The target is a DUF551 domain-containing protein.

Target sequence: MTVRDAIEGFEIDNALLTGKEDGTVERNIMAIEALESMDNYRWIPVEERLPETSGVMREDEKLLILLPDGMRTVSFYISTSSGRKIFFDGWDTYNPVAWMPLPDNQN

Starting minibinder sequence: QPPLSEAEEIYLLRLIAPVMRGERIPSAEAFRFIEENRDAARDLFADHPEEFREFQRRLAAQAQ

This is the structural model for those sequences.
Amino acid sequence: MTVRDAIEGFEIDNALLTGKEDGTVERNIMAIEALESMDNYRWIPVEERLPETSGVMREDEKLLILLPDGMRTVSFYISTSSGRKIFFDGWDTYNPVAWMPLPDNQN
Amino acid sequence: QPPLSEAEEIYLLRLIAPVMRGERIPSAEAFRFIEENRDAARDLFADHPEEFREFQRRLAAQAQ
């Protein structure tokens, strides 16, 4: 069972509890939010999903990436004029196996 | 104007990023490549046209 599977389970449970005001729906929402926070702090495989693209050199849109050799670095994920999407850190391009949003990604 | 190849788009990115860091374009040939592909360069800043104008200003300063 993945974190995403567990979130979906709570969402389905809450959809079946319409009209209940005994705090169960609220507890399930708290569990969903905690699980979503864990999902934001895990390695997301690129085969599972890709991040949203950013503008070139947008420091507040950087990601943590995991490379095949186990190295970790910071990178943007950008779209070119032809629609190609690439991981680029301002110097080099990368082909990571996984990515994660940076925890302090503020505007 | 034909679309850029993947290699050409990566090359364009590797020219733009140093300029935005305050570094110089390495050659006249590189400078011409940017000018020939201005629309592709602009698209790399699509959500931030002010950054594209700053890029153009930095390029113009280097051409002097």

Every structure here is computed, and every effect on binding is a judgment drawn from a model's rating of the predicted interface, with nothing measured.

## Variant 1: E9->K

We begin in the binder's first helix with E9->K, which is predicted to weaken binding. The mutation turns a negative charge into a positive one. However, the model cannot place either the starting design or this variant reliably on the target, so we have no contact to blame.

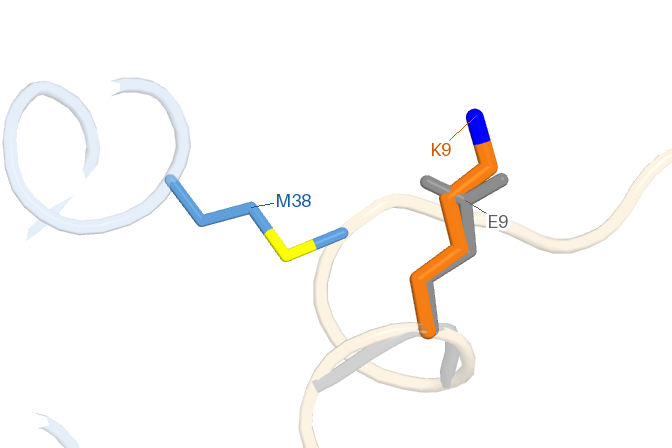
E9->K near target M38, with the old binder overlaid on the new pose; in close-ups the old side chain is gray, the new one orange and target residues blue. Here and below, any dashes link polar atoms that lie close in one sampled model; only those that persist from model to model count as bonds in the text.

## Variant 2: L4->F

With L4->F, in the binder's opening loop, computed binding goes down. A branched hydrophobic side chain becomes a larger aromatic one, but the docking is uncertain with either, and the cause stays open.

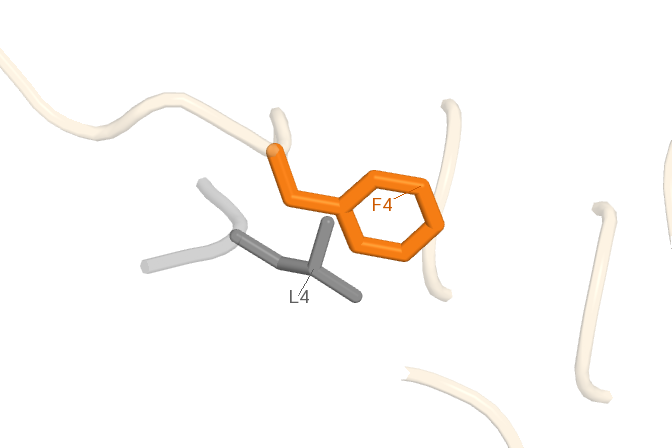
L4->F, with no target residue close enough to draw.

## Variant 3: L44->W

L44->W puts tryptophan in the binder's second helix and comes out behind in the prediction. Tryptophan offers plenty of surface to bury, yet no dependable binding arrangement emerges to show us where it would go.

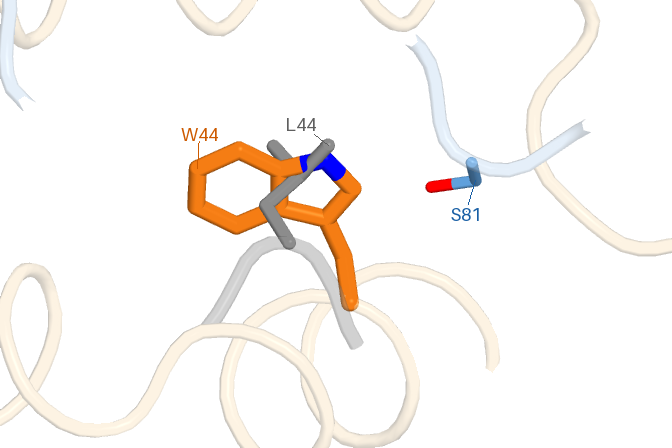
L44->W near target S81, with the old binder overlaid on the new pose.

## Variant 4: E6->W/I10->L/L13->M/L44->W

Now the same tryptophan joins three mutations in the first helix, and E6->W/I10->L/L13->M/L44->W is computed to be unfavorable. The binder becomes more hydrophobic overall without settling onto a site, and we cannot separate the effects of the four mutations.

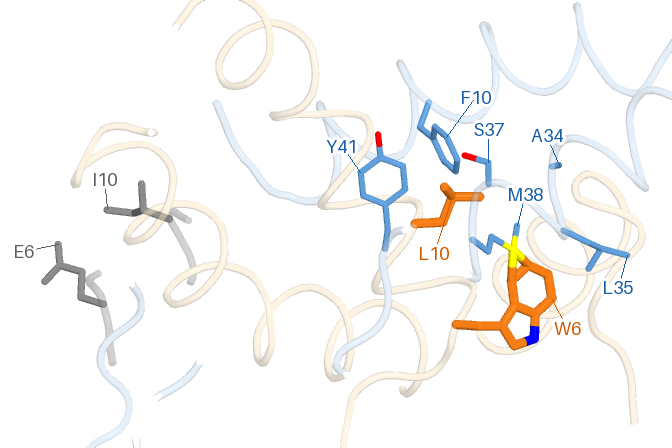
E6->W/I10->L near target F10, L35, M38 and Y41, with the old binder overlaid on the new pose.

## Variant 5: E51->W

In the binder's third helix, E51->W is predicted to impair binding. It trades an acid for a bulky ring, but the binder's placement is too doubtful to support a structural explanation.

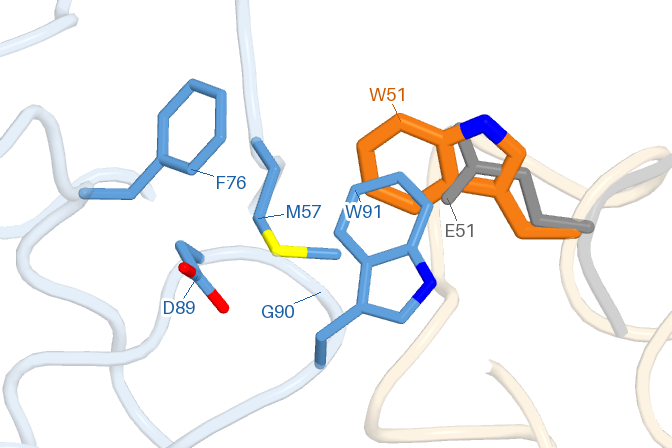
E51->W near target M57, F76 and W91, with the old binder overlaid on the new pose.

## Variant 6: L13->W

Back in the first helix, L13->W lowers computed binding. The position stays hydrophobic while growing considerably. With the docking still unresolved, we cannot tell whether the extra bulk is responsible.

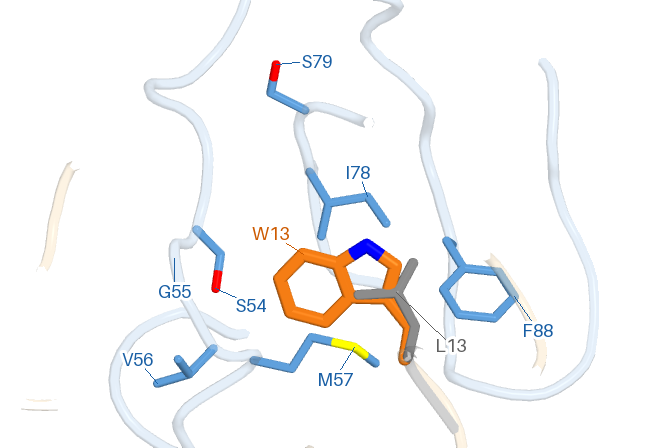
L13->W near target V56, M57, I78 and F88, with the old binder overlaid on the new pose.

## Variant 7: S5->W

S5->W, in the opening loop, comes out behind the parent sequence in the prediction. A serine just before a helix can cap it, so losing that ability might matter, though there are no trustworthy contacts to interpret.

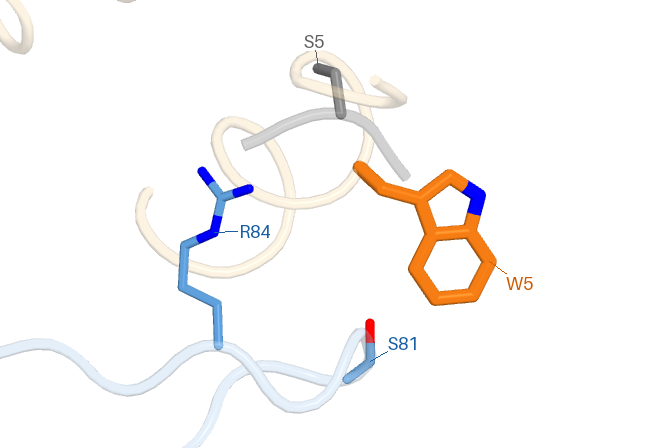
S5->W with target S81 and R84.

## Variant 8: R21->L/D43->S/H48->E/E51->F

The combination R21->L/D43->S/H48->E/E51->F is predicted to weaken binding. It removes a charge from each of the three helices and adds an acid to the loop before the third. The binder again has no well-defined position, and no single mutation can take the blame.

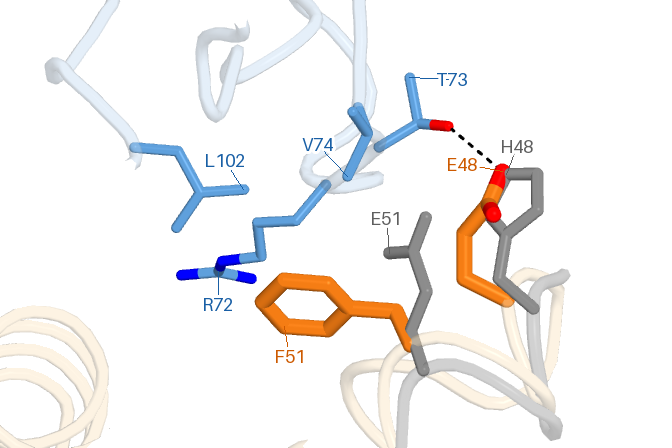
H48->E/E51->F near target R72, T73, V74 and L102, with the old binder overlaid on the new pose.

## Variant 9: L13->T

L13->T, in the first helix, is computed to be unfavorable. Threonine is smaller, more polar and less suited to a helix than leucine. Since tryptophan also falls behind here, leucine's size and shape may suit the position, although the uncertain docking cannot confirm that.

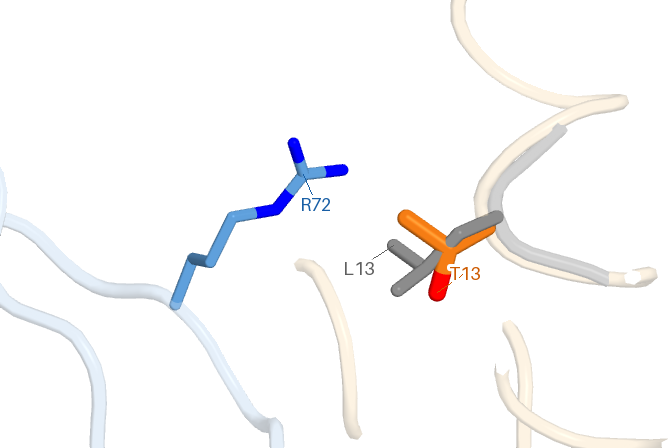
L13->T near target R72, with the old binder overlaid on the new pose.

## Variant 10: H48->Q

H48->Q, in the loop between the second and third helices, is predicted to strengthen binding. The binder now takes up a credible position, with its Q48 lying against target R58. A flexible, neutral amide may fit beside arginine more easily than a histidine ring does. This variant becomes the parent sequence.

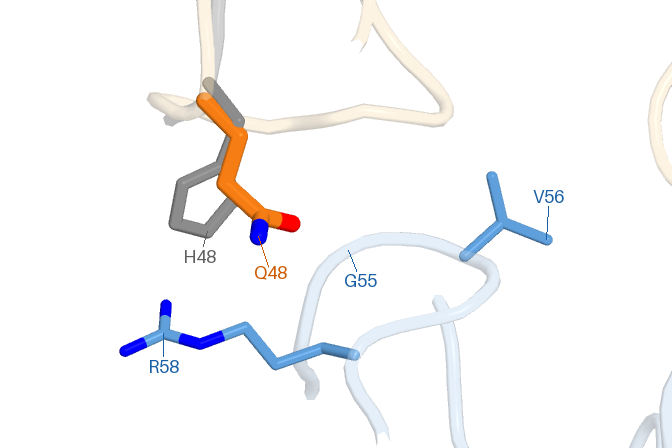
H48->Q with target G55, V56 and R58.

## Variant 11: A46->Q

With A46->Q in the same loop, computed binding goes up. The alanine only grazes target G55. Glutamine rests along target T53, S54 and G55, making hydrogen bonds to T53 and the backbone of S54. Elsewhere, binder R14 gains a hydrogen bond to the backbone of target W91.

The likely lesson is that this target loop offers polar groups that a methyl cannot use, whereas glutamine has both the reach and the chemistry. We carry Q46 forward alongside Q48.

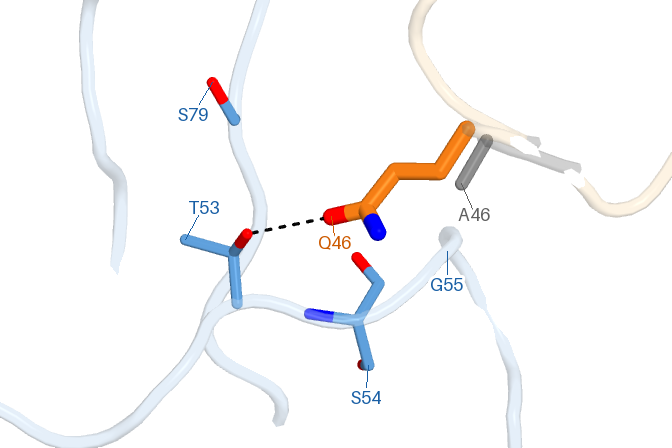
A46->Q with target T53, S54, G55 and S79.

## Variant 12: L44->M

L44->M, in the second helix, sends computed binding sharply down. Both side chains sit against target T80, but the backbone hydrogen bond between position 44 and target V56 disappears. Binder Q46 also loses its contact with target G55 and its bond to the S54 backbone, while binder E9 gains a hydrogen bond to target S81.

In this parent sequence, a mild chemical change appears to disturb how the neighboring backbone meets the target loop. The parent sequence is unchanged.

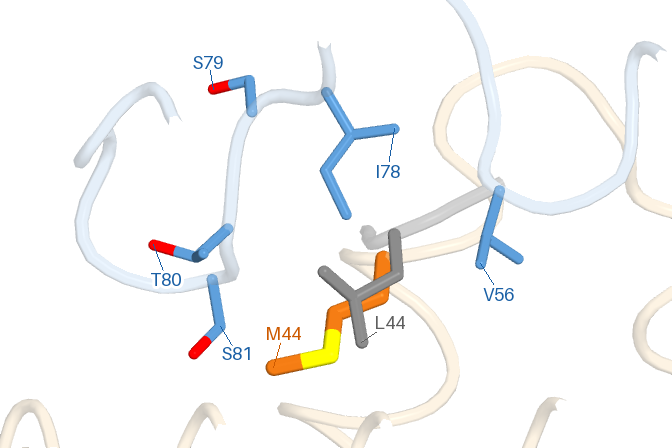
L44->M with target V56, I78, S79, T80 and S81.

## Variant 13: A17->S

A17->S adds a hydroxyl in the first helix and is predicted to impair binding severely. Alanine nestles against target F88 and G90, whereas serine contacts M57 instead. Binder L13 loses target V56, binder E9 stops packing against target T80, and binder R21 loses its hydrogen bond to the G90 backbone.

New contacts do form, from binder E9, R14 and I16 to target S81, W91 and V56 respectively, but they evidently do not compensate. A polar group is probably unwelcome in this snug, nonpolar spot and shifts the helix. We keep alanine.

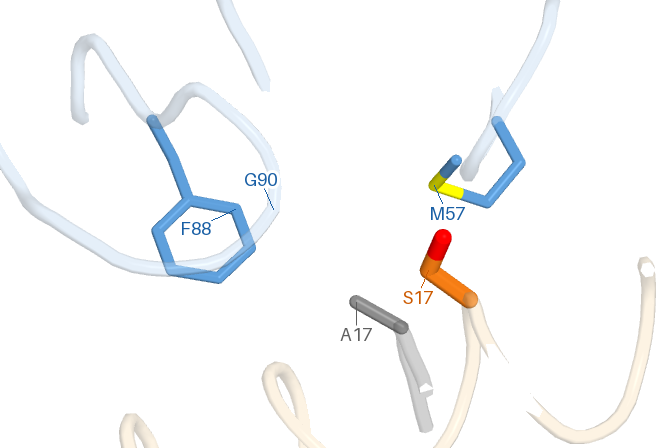
A17->S with target M57, F88 and G90.

## Variant 14: R53->E

Reversing a charge in the binder's third helix with R53->E leaves predicted binding about the same. Neither side chain keeps up a contact with the target, which fits the indifference. The parent sequence retains arginine.

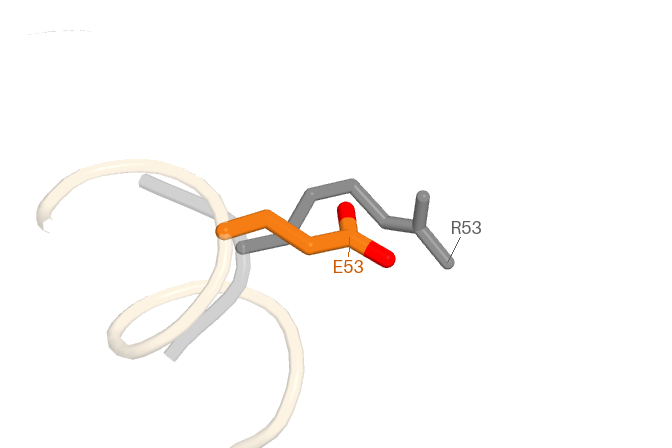
R53->E, with no target residue near enough to show.

## Variant 15: E9->Q/R21->G/L44->T/Q46->N

E9->Q/R21->G/L44->T/Q46->N, spanning the first two helices and the following loop, comes out far behind in the prediction. In the parent sequence, E9 forms a salt bridge with target R84 and hydrogen bonds to T80 and S82. Binder R21 bonds to the target's G90 backbone and leans on W91, while binder L44 and Q46 hold the target loop from T53 to V56.

After the mutations, the model no longer finds a reliable docking. Removing charges and shortening side chains plausibly loosens several anchors together, but we cannot say which loss matters most.

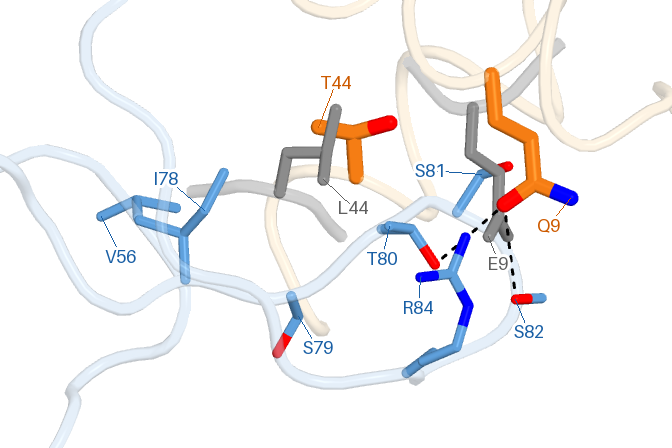
E9->Q/L44->T with target V56, T80, S82 and R84.

## Variant 16: E9->D/P18->K/F31->R/L44->M

E9->D/P18->K/F31->R/L44->M, with two mutations in each of the first two helices, is predicted to improve binding. Binder D9 keeps the salt bridge to target R84 and the hydrogen bonds to T80 and S82, giving up the bond to the S82 backbone. Binder M44 touches target T80 and this time preserves the backbone hydrogen bond with V56. Binder R14 gains contact with target F88.

Positions 18 and 31 have no lasting target contact before or after. Replacing a helical proline might steady the fold, but no variant isolates that effect. Notice that L44->M, so costly alone, is tolerated in this company. All four mutations enter the parent sequence.

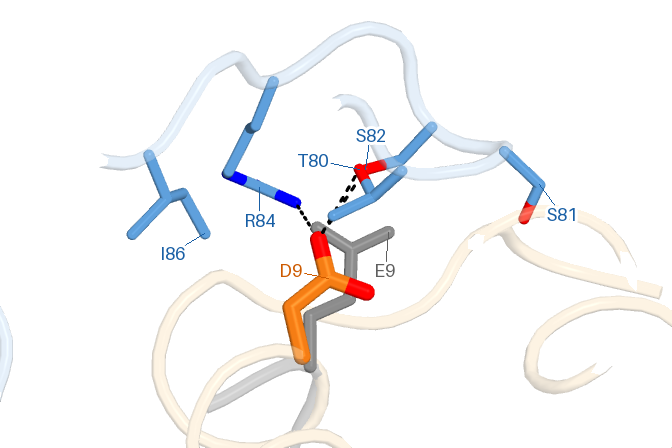
E9->D with target T80, S81, S82, R84 and I86.

## Variant 17: S5->K/E6->D/I16->L/Q46->M

S5->K/E6->D/I16->L/Q46->M, affecting two loops and the first helix, is computed to be strongly unfavorable. Methionine at 46 still lies along the target loop, but it loses the hydrogen bonds that Q46 now makes to target T53 and its backbone. Binder positions 5 and 16 lose faint contacts with target R84 and V56, respectively.

Binder D6 still touches target R84, yet that arginine loses its salt bridge to binder D9 and its hydrogen bond to the binder's L4 backbone. D9 picks up a bond to target S81. The polar losses in both regions could explain the drop, though the blame cannot be assigned to one mutation.

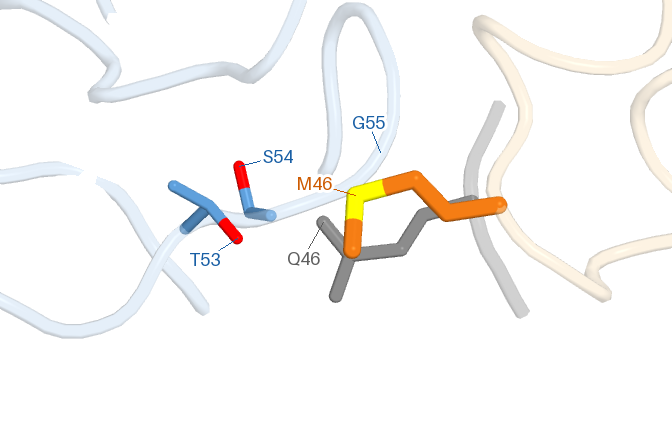
Q46->M with target T53, S54 and G55.

## Variant 18: E51->D

Computed binding holds about level with E51->D, which shortens an acid in the third helix. Glutamate has no persistent target partner, while aspartate just brushes target R58, and binder Q48 gains a hydrogen bond to that arginine. The added bond brings no clear predicted benefit, so we stay with E51.

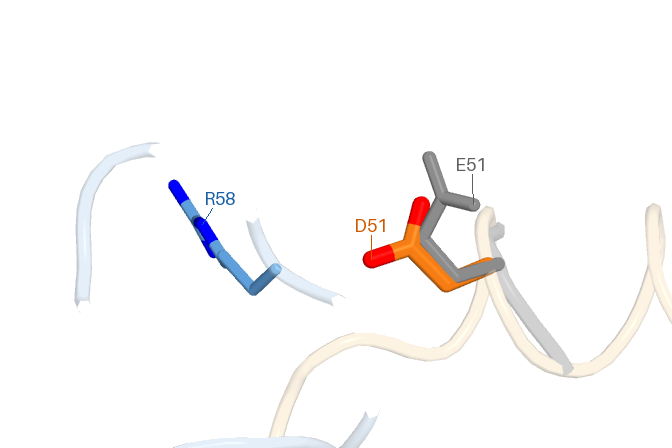
E51->D with target R58.

## Variant 19: R53->E

R53->E returns on the current parent sequence and makes essentially no difference to predicted binding. This third-helix position again stays out of the interface with either charge, and the mutation is not carried forward.

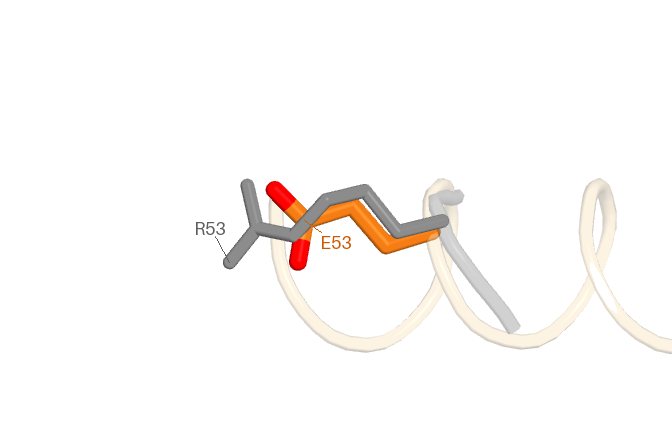
R53->E, with no target residue within drawing range.

## The best design and what the predictions favor

The best design overall is variant 16, which carries E9->D/P18->K/F31->R/L44->M/A46->Q/H48->Q. It comes out far ahead of the start in the prediction and has a confidently modelled interface.

Final sequence: QPPLSEAEDIYLLRLIAKVMRGERIPSAEARRFIEENRDAARDMFQDQPEEFREFQRRLAAQAQ

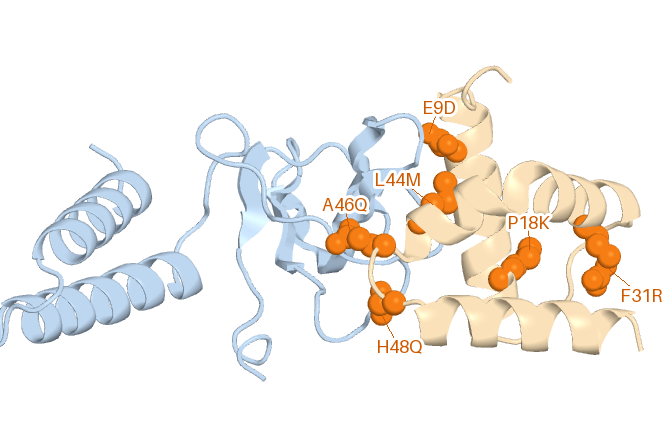
The whole final complex, with the target pale blue, the binder pale orange and side chains that differ from the start as orange spheres.

So what does this target want? The predictions favor a helix with a nonpolar center. Binder L13 fits against target V56, I78, I86 and F88, the small A17 sits against M57, F88 and G90, and binder M20 also covers M57.

Charged residues flank that center. On one side, the predictions favor an acid at binder position 9, facing target T80, S82 and R84, with binder E6 and the L4 backbone also engaging R84. On the other, binder R14 forms a salt bridge with target D92, and binder R14 and R21 donate hydrogen bonds to the backbones of target W91 and G90, respectively.

Along the target loop from T53 to R58, the preference is for glutamines at binder positions 46 and 48. Position 44 appears to need a hydrophobic residue that preserves the backbone bond to target V56, which binder F45 also touches.

The predictions argue against a hydroxyl at binder position 17, tryptophan or threonine at 13, and removing several polar anchors at once. Adding large aromatics to the poorly docked starting binder does not help either. Finally, a new hydrogen bond is no guarantee: one from binder position 9 to target S81 appears in three variants with much weaker predicted binding, each of which loses other contacts. The predictions favor mutations that keep the nonpolar center and its surrounding polar anchors engaged together.